# A helical minibinder against dihydroneopterin aldolase

We began with a 64-residue minibinder whose four helices sat against a mostly loop-built surface of dihydroneopterin aldolase, a folate-pathway enzyme from Gammaproteobacteria.

Target sequence: MPNKKLYTTLSVRGLELNVNLGWRDKERKQEQPVLLDLIIRFPAAPPAACETDELDDTVCYATLIEHIRHAIAHKKYRLVEHLSADIYRSAKTRLPRPCRLKIRLTKFPKIEGLMGGVTFDYGDEA

Starting binder: MSESERRRFFELLYAYGANGVQRAGREIKRLVRENPSARRLYELYLSMSMDELERLFEEFEASQ

Predicted starting complex, target first:
């Protein structure tokens, strides 16, 4: 009998993506770097890989990352919100329900004094 | 579909959805392709809310 619910997540942190992103046409015509963080929560039970140490018993983050890169390749986005939603929808198709997904996308606009970028979070409620 | 067959299909859903067992996902896809009753159960799974599924899977684990 399970006695204690464990909190388990798999996080990808600081994935650089080069994207055509920007409200203004000039900005959007050139690729710019953005950083993607994503967190996958396994809400019902820990991944079986915690016991089996088998890659097939969890979500493969390498495959997920490649899927995301392909999903956004050659697309143009005006707003970080739209790019974030597209990444979320793409990544979500690779996750079993009821896995929870939250993504964070950081854009680095050239604004004096702004050192940490502008971040948009998009995803399932915790 | 018999009660035992529905239970087996739900065990696959639990392994895939709760524990992330990918071979269970592949078996589900095979069964859904070959069996209309499995397809109906899979469509129900897809239609459930994340909260409902989480609770259902938690209840299943507690009953084992």
């Amino acid at each position: 009998m399970p006695n204690k619910k464990l909190y388990t997540t798999l996080s990808v942190r600081g994935l650089e993506l080069n994207v055509n992103l920007g409200w203004r046409d000039k900005e959007r015509k050139q690729e710019q770097p953005v950083l993607l963080d994503l967190i996958i929560r396994f809400p019902a039970a820990p991944p079986a890989a915690c016991e089996t140490d088998e890659l097939d018993d969890t979500v493969c983050y390498a495959t997920l990352i490649e899927h995301i890169r392909h999903a956004i390749a050659h697309k143009k986005y005006r707003l970080v919100e739209h790019l974030s939603a597209d990444i979320y929808r793409s990544a979500k198709t690779r996750l079993p329900r009821p896995c929870r997904l939250k993504i964070r996308l950081t854009k680095f606009p050239k604004i004096e004094g702004l050192m940490g970028g502008v971040t948009f979070d998009y995803g399932d409620e915790a | 579909m018999s009660e035992s067959e529905r239970r087996r299909f739900f065990e696959l859903l639990y392994a895939y959805g709760a524990n992330g067992v990918q071979r269970a996902g592949r078996e589900i896809k095979r069964l859904v392709r070959e069996n209309p009753s499995a397809r109906r159960l899979y469509e129900l799974y897809l239609s459930m809310s994340m909260d409902e599924l989480e609770r259902l899977f938690e209840e299943f684990e507690a009953s084992q």

The binder's first two helices and the turn between them reached target P46, A48 and the acidic D56–T58 loop. Its third and fourth helices met the target's P96–R100 stretch, with the fourth extending to P43, A44 and K5.

None of these binders was made or tested, so every structure and binding effect here is a prediction. A script chose each mutation and applied it to the best design so far, the incumbent.

## Trial 1: G20P

Binder G20, in the turn after helix 1, shared a backbone hydrogen bond with target T58. With proline there, computed binding went down sharply, and no reliable bound arrangement emerged. Proline lacks an amide hydrogen and restricts the backbone, and either property could have disrupted this turn.

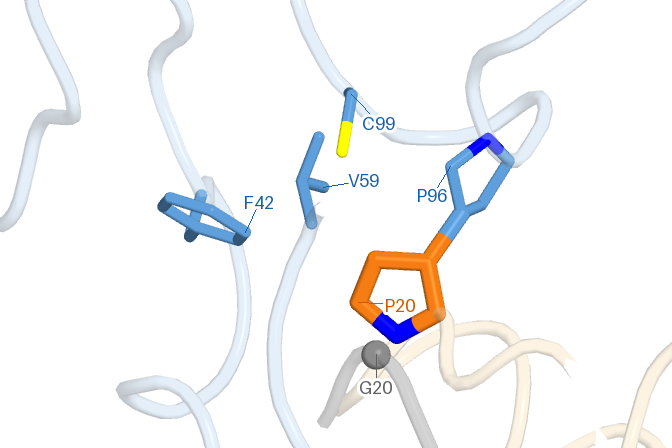
G20P near target F42, V59, P96 and C99, with the old side chain gray, the new one orange and target residues blue. The close-ups each come from a single predicted structure, whose polar contacts are dashed; the text follows the consensus of the predictions, so the two can differ.

## Trial 2: Y16I

In helix 1, binder Y16 rested against target P96. Isoleucine sent computed binding far down and left the binder's position uncertain. Aromatic rings stack well on proline, and a shorter, branched side chain probably could not replace that flat face.

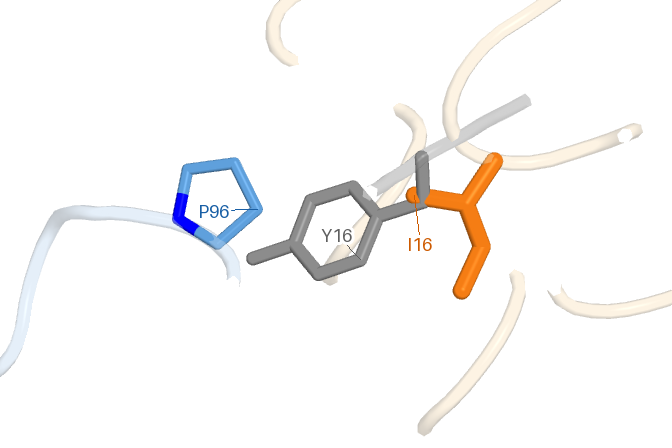
Y16I, overlaid on the earlier design's pose, beside target P96.

## Trial 3: A18V

Binder A18, also in helix 1, only grazed target A44, A45 and P46. Computed binding went down steeply with valine, and the complex could not be modelled with confidence. Light contact need not mean spare room: valine's branch may have crowded this loop.

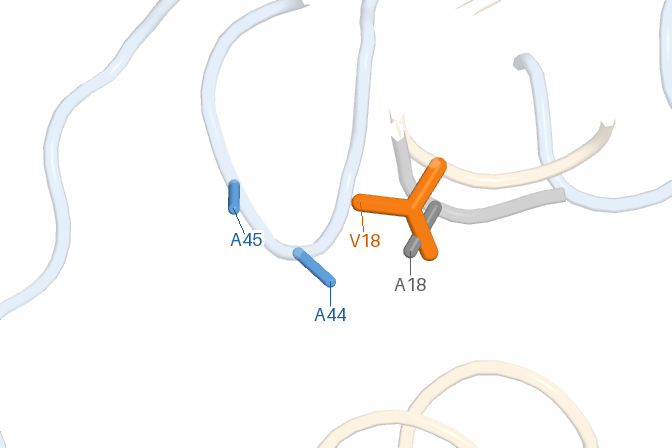
A18V beside target A44 and A45.

## Trial 4: S49Y

Binder S49, in the loop before helix 4, brushed target R97. The swap to tyrosine brought a large drop in computed binding, with no dependable pose. So faint a contact hardly explains that, though serine often caps the start of a helix, and tyrosine may have unsettled the binder itself.

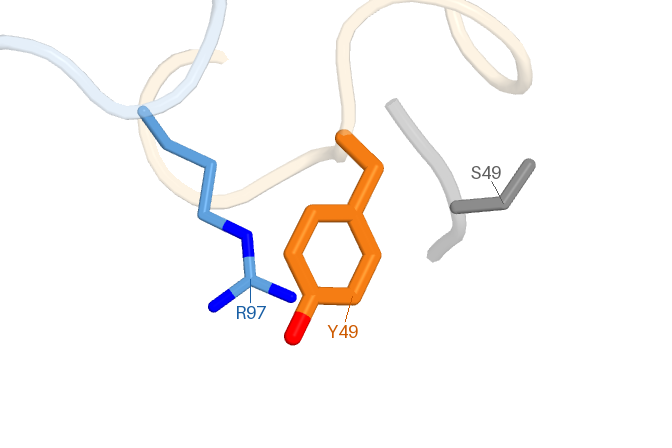
S49Y beside target R97.

## Trial 5: M50L

At the start of helix 4, binder M50 lay against target R97, P98 and R100. Computed binding went up with leucine, and this design became the incumbent. L50 kept those partners and also met target D124. Being less flexible than methionine, it may have settled more readily among the proline ring and the nonpolar stems of the arginines.

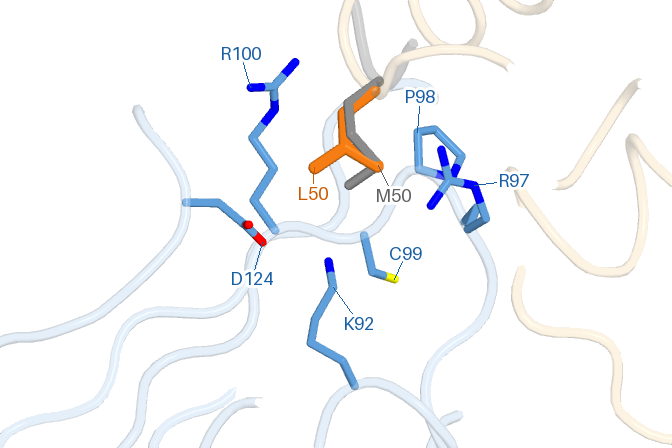
M50L among target R97, P98, R100 and D124.

## Trial 6: A18L

Next, binder A18, with its light touch on target A44–P46, became leucine. Relative to the new incumbent, computed binding went a long way down. No trustworthy placement was found. Leucine branches farther from the backbone than valine, but apparently it was still too bulky.

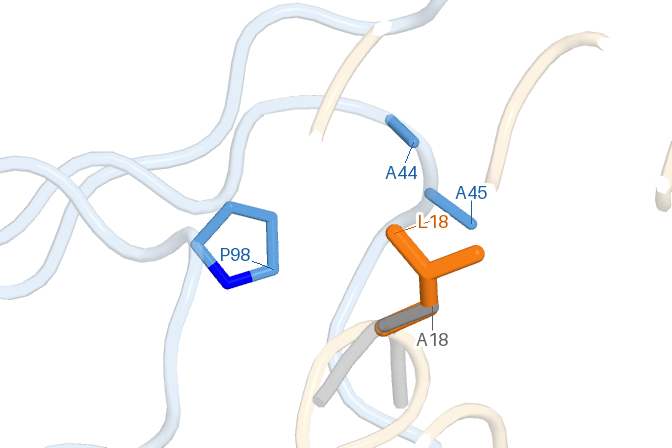
A18L near target A44, A45 and P98.

## Trial 7: L50R

Arginine replaced binder L50, which nestled among target R97, P98, R100 and D124. Computed binding fell heavily, leaving no credible pose. Although D124 offered a possible partner, the mutation traded a nonpolar contact for a positive charge between target arginines, which probably repelled it.

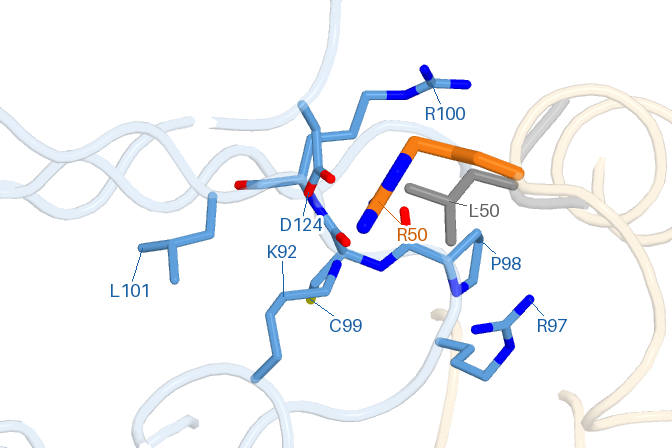
L50R, overlaid on the earlier design's pose, near target K92, R97, R100 and D124.

## Trial 8: E54I

Binder E54, in helix 4, formed salt bridges with target K5 and R100 and leaned on P43. When it became isoleucine, computed binding went down. I54 touched target P43 and P98, but the salt bridges were gone. The added nonpolar contact apparently did not repay their loss.

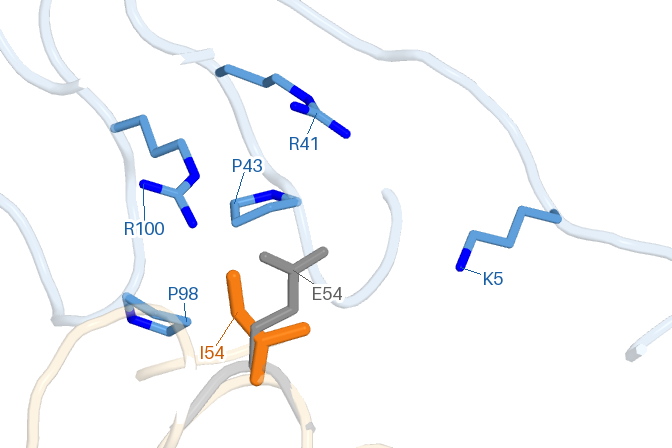
E54I among target K5, P43, P98 and R100.

## Trial 9: L50A

This mutation trimmed binder L50, seated against target R97, P98, R100 and D124, to alanine. Down went computed binding. A50 scarcely reached R97, P98 and R100, and a new hydrogen bond from the backbone of binder Y45 to R97 did not compensate. A methyl group probably left the hollow underfilled.

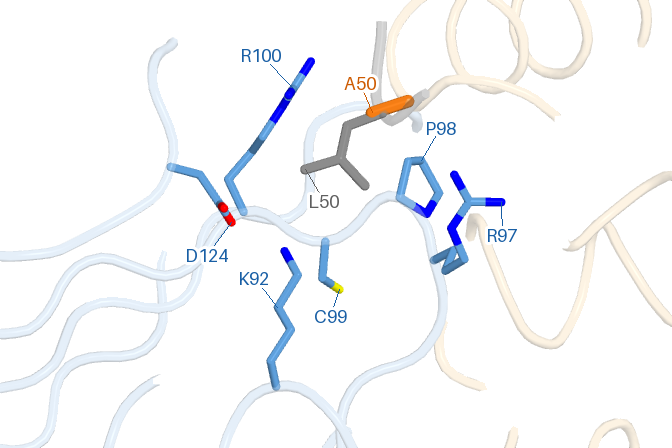
L50A near target R97, P98, R100 and D124.

## Trial 10: A18M

Methionine took the place of binder A18, at the edge of target A44–P46. Computed binding went down, though less than with valine or leucine. M18 reached target P43 and P98, and the backbone of binder Y45 gained a hydrogen bond to R97. However, binder N19 lost its hydrogen bond to target P46, and binder F57 lost contact with A44. A flexible, unbranched chain could seemingly squeeze in, but only by disturbing its neighbors.

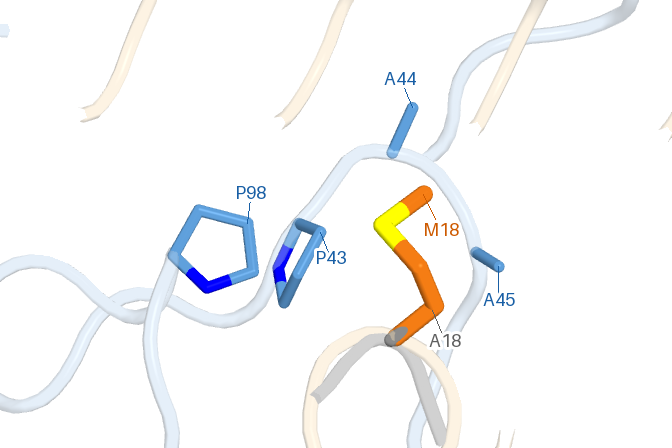
A18M among target P43, A44, A45 and P98.

## Trial 11: Y45L

In helix 3, binder Y45 lay along target R97 and hydrogen-bonded to its backbone. Leucine drove computed binding sharply down, and the binder had no convincing placement. It offered neither tyrosine's hydroxyl nor its ring, so either loss, or both, could have been responsible.

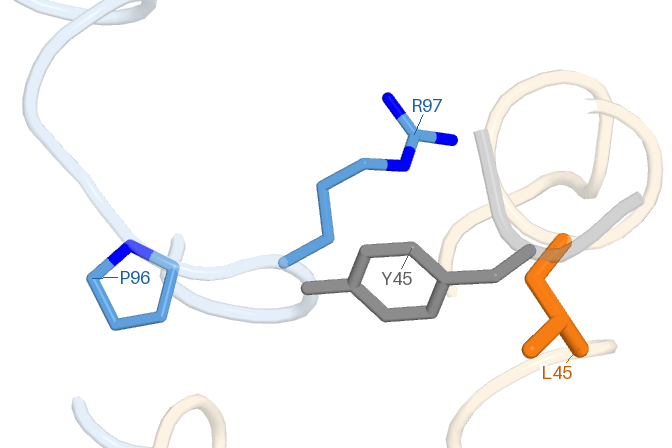
Y45L, overlaid on the earlier design's pose, beside target P96 and R97.

## Trial 12: G17A

Binder G17, in helix 1, skimmed target P96, R97 and P98. Changing it to alanine caused a steep fall in computed binding, and the bound arrangement became uncertain. Alanine usually suits helices, but here the binder may have approached the target too closely to admit even a methyl group.

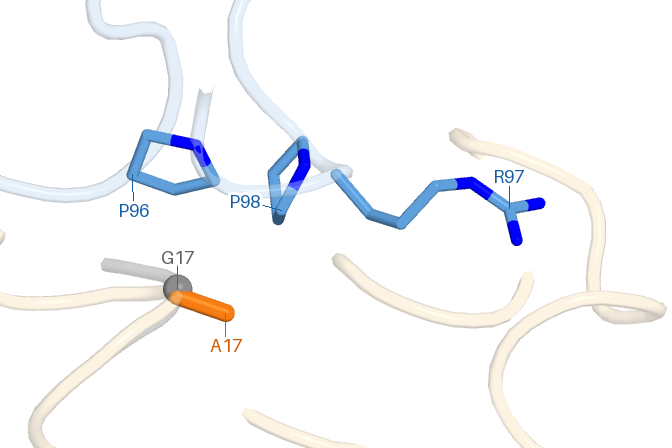
G17A facing target P96, R97 and P98.

## Trial 13: N19R

At the end of helix 1, binder N19 hydrogen-bonded to the backbone of target P46, and both touched A48 and paired with its backbone. Arginine made computed binding go up, and it joined L50 in the incumbent. R19 preserved those interactions and added a salt bridge to target E51, while binder E58 gained contact with A44. Reaching a complementary charge without surrendering the backbone bonds likely explained the gain.

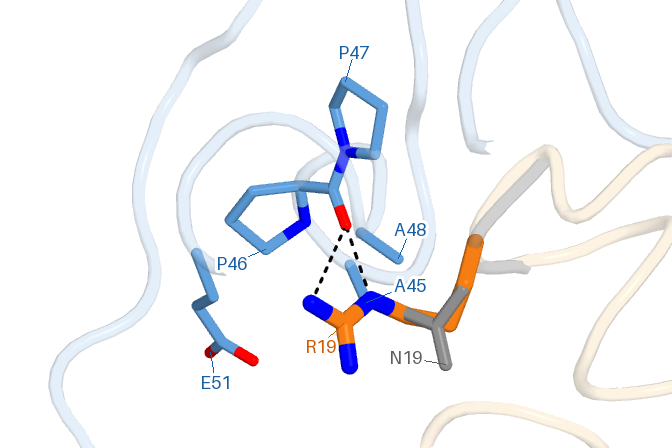
N19R near target P46, A48 and E51.

## Trial 14: E61R

Late in helix 4, binder E61 made only glancing contact with target A45. On switching to arginine, computed binding went up, and the incumbent took on this mutation too. R61 rested more fully against A45, perhaps through its long nonpolar stem. No new salt bridge to the target appeared, so the contacts offered only a partial explanation.

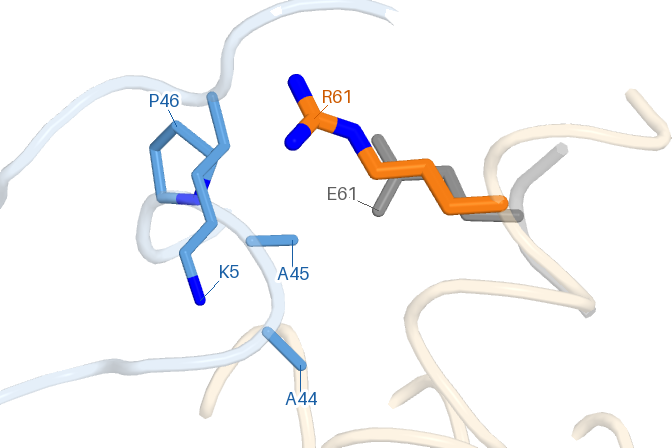
E61R near target K5, A44, A45 and P46.

## Trial 15: L50W

Binder L50, in its hollow beside target R97, P98, R100 and D124, was enlarged to tryptophan. Computed binding went down by a wide margin. W50 touched target K92, R97, R100 and D124 but no longer P98. The big ring probably could not sit where leucine had. Together, the variants here suggested a site suited to a medium-sized, nonpolar side chain.

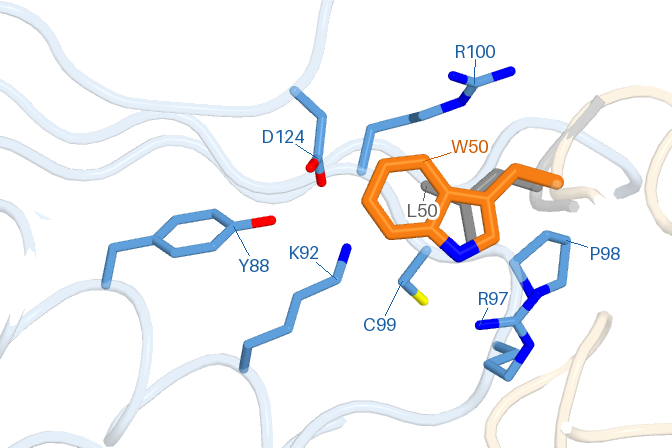
L50W among target K92, R97, P98, R100 and D124.

## Trial 16: L53G

Binder L53, in helix 4, pressed against target R97 and P98. With glycine in its place, computed binding plunged. G53 kept only a trace of contact with P98. Binder L50 also lost contact with R97, and binder F57 and E58 with A44. Removing the side chain probably opened a gap and loosened the helix.

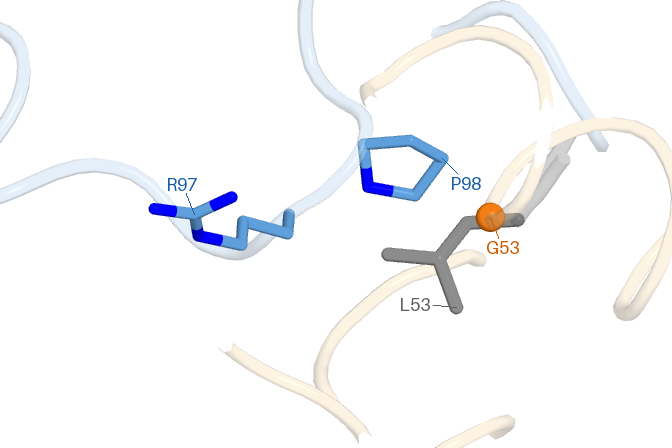
L53G beside target R97 and P98.

## Trial 17: L46F

Binder L46, in helix 3, used its backbone to hydrogen-bond with target R97. Phenylalanine took computed binding down, so the incumbent stayed. F46 lay against R97, but the hydrogen bond disappeared. The ring may have displaced the arginine from a more useful position.

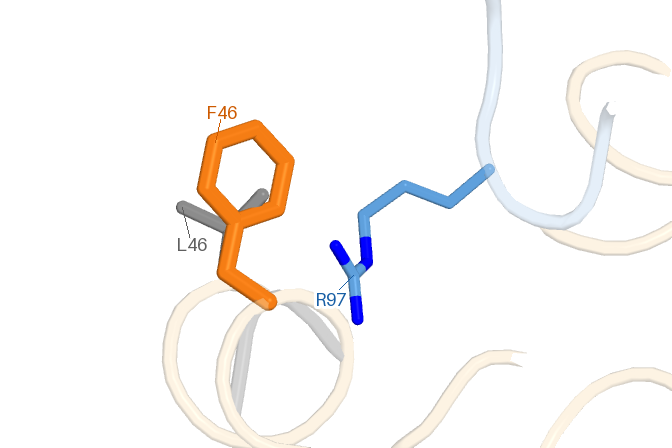
L46F beside target R97.

## The final design and the target's preferences

The best design carried M50L, N19R and E61R. Its computed binding was far above the starting design's, and its interface was predicted with confidence.

Final binder: MSESERRRFFELLYAYGARGVQRAGREIKRLVRENPSARRLYELYLSMSLDELERLFEEFRASQ

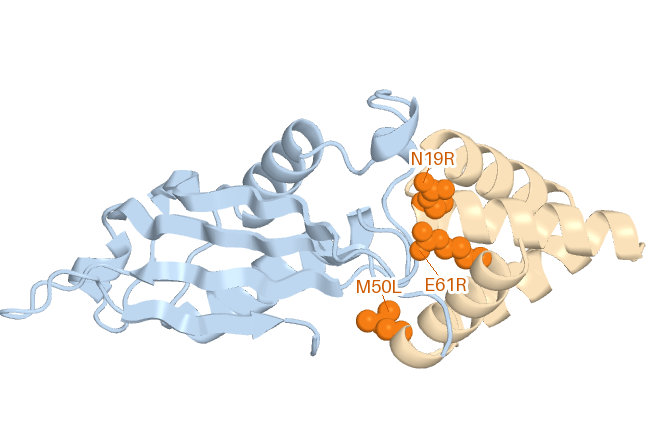
The final complex, with the target pale blue, the binder pale orange and side chains that differ from the start as orange spheres.

Around target P96–R100, the predictions favored close nonpolar contact: binder Y16 on P96, Y45 along R97, and leucines at 50 and 53 against R97 and P98. They also favored retaining binder L46, whose backbone hydrogen-bonded to R97.

Toward the edges, they favored long polar side chains: binder R19 reaching target E51, E54 pairing with R100, and R61 covering A45. Binder Q22, R23 and R26 engaged the target's D56–T58 loop, while D51, F57 and E58 met R100, P98 and K5 respectively, but these positions were never varied.

The predictions argued against enlarging binder G17, A18 or S49, putting proline at 20, replacing either tyrosine with an aliphatic residue, or making position 50 tiny, oversized or positively charged. They favored keeping the close-fitting positions small and extending contacts only where the existing backbone hydrogen bonds survived.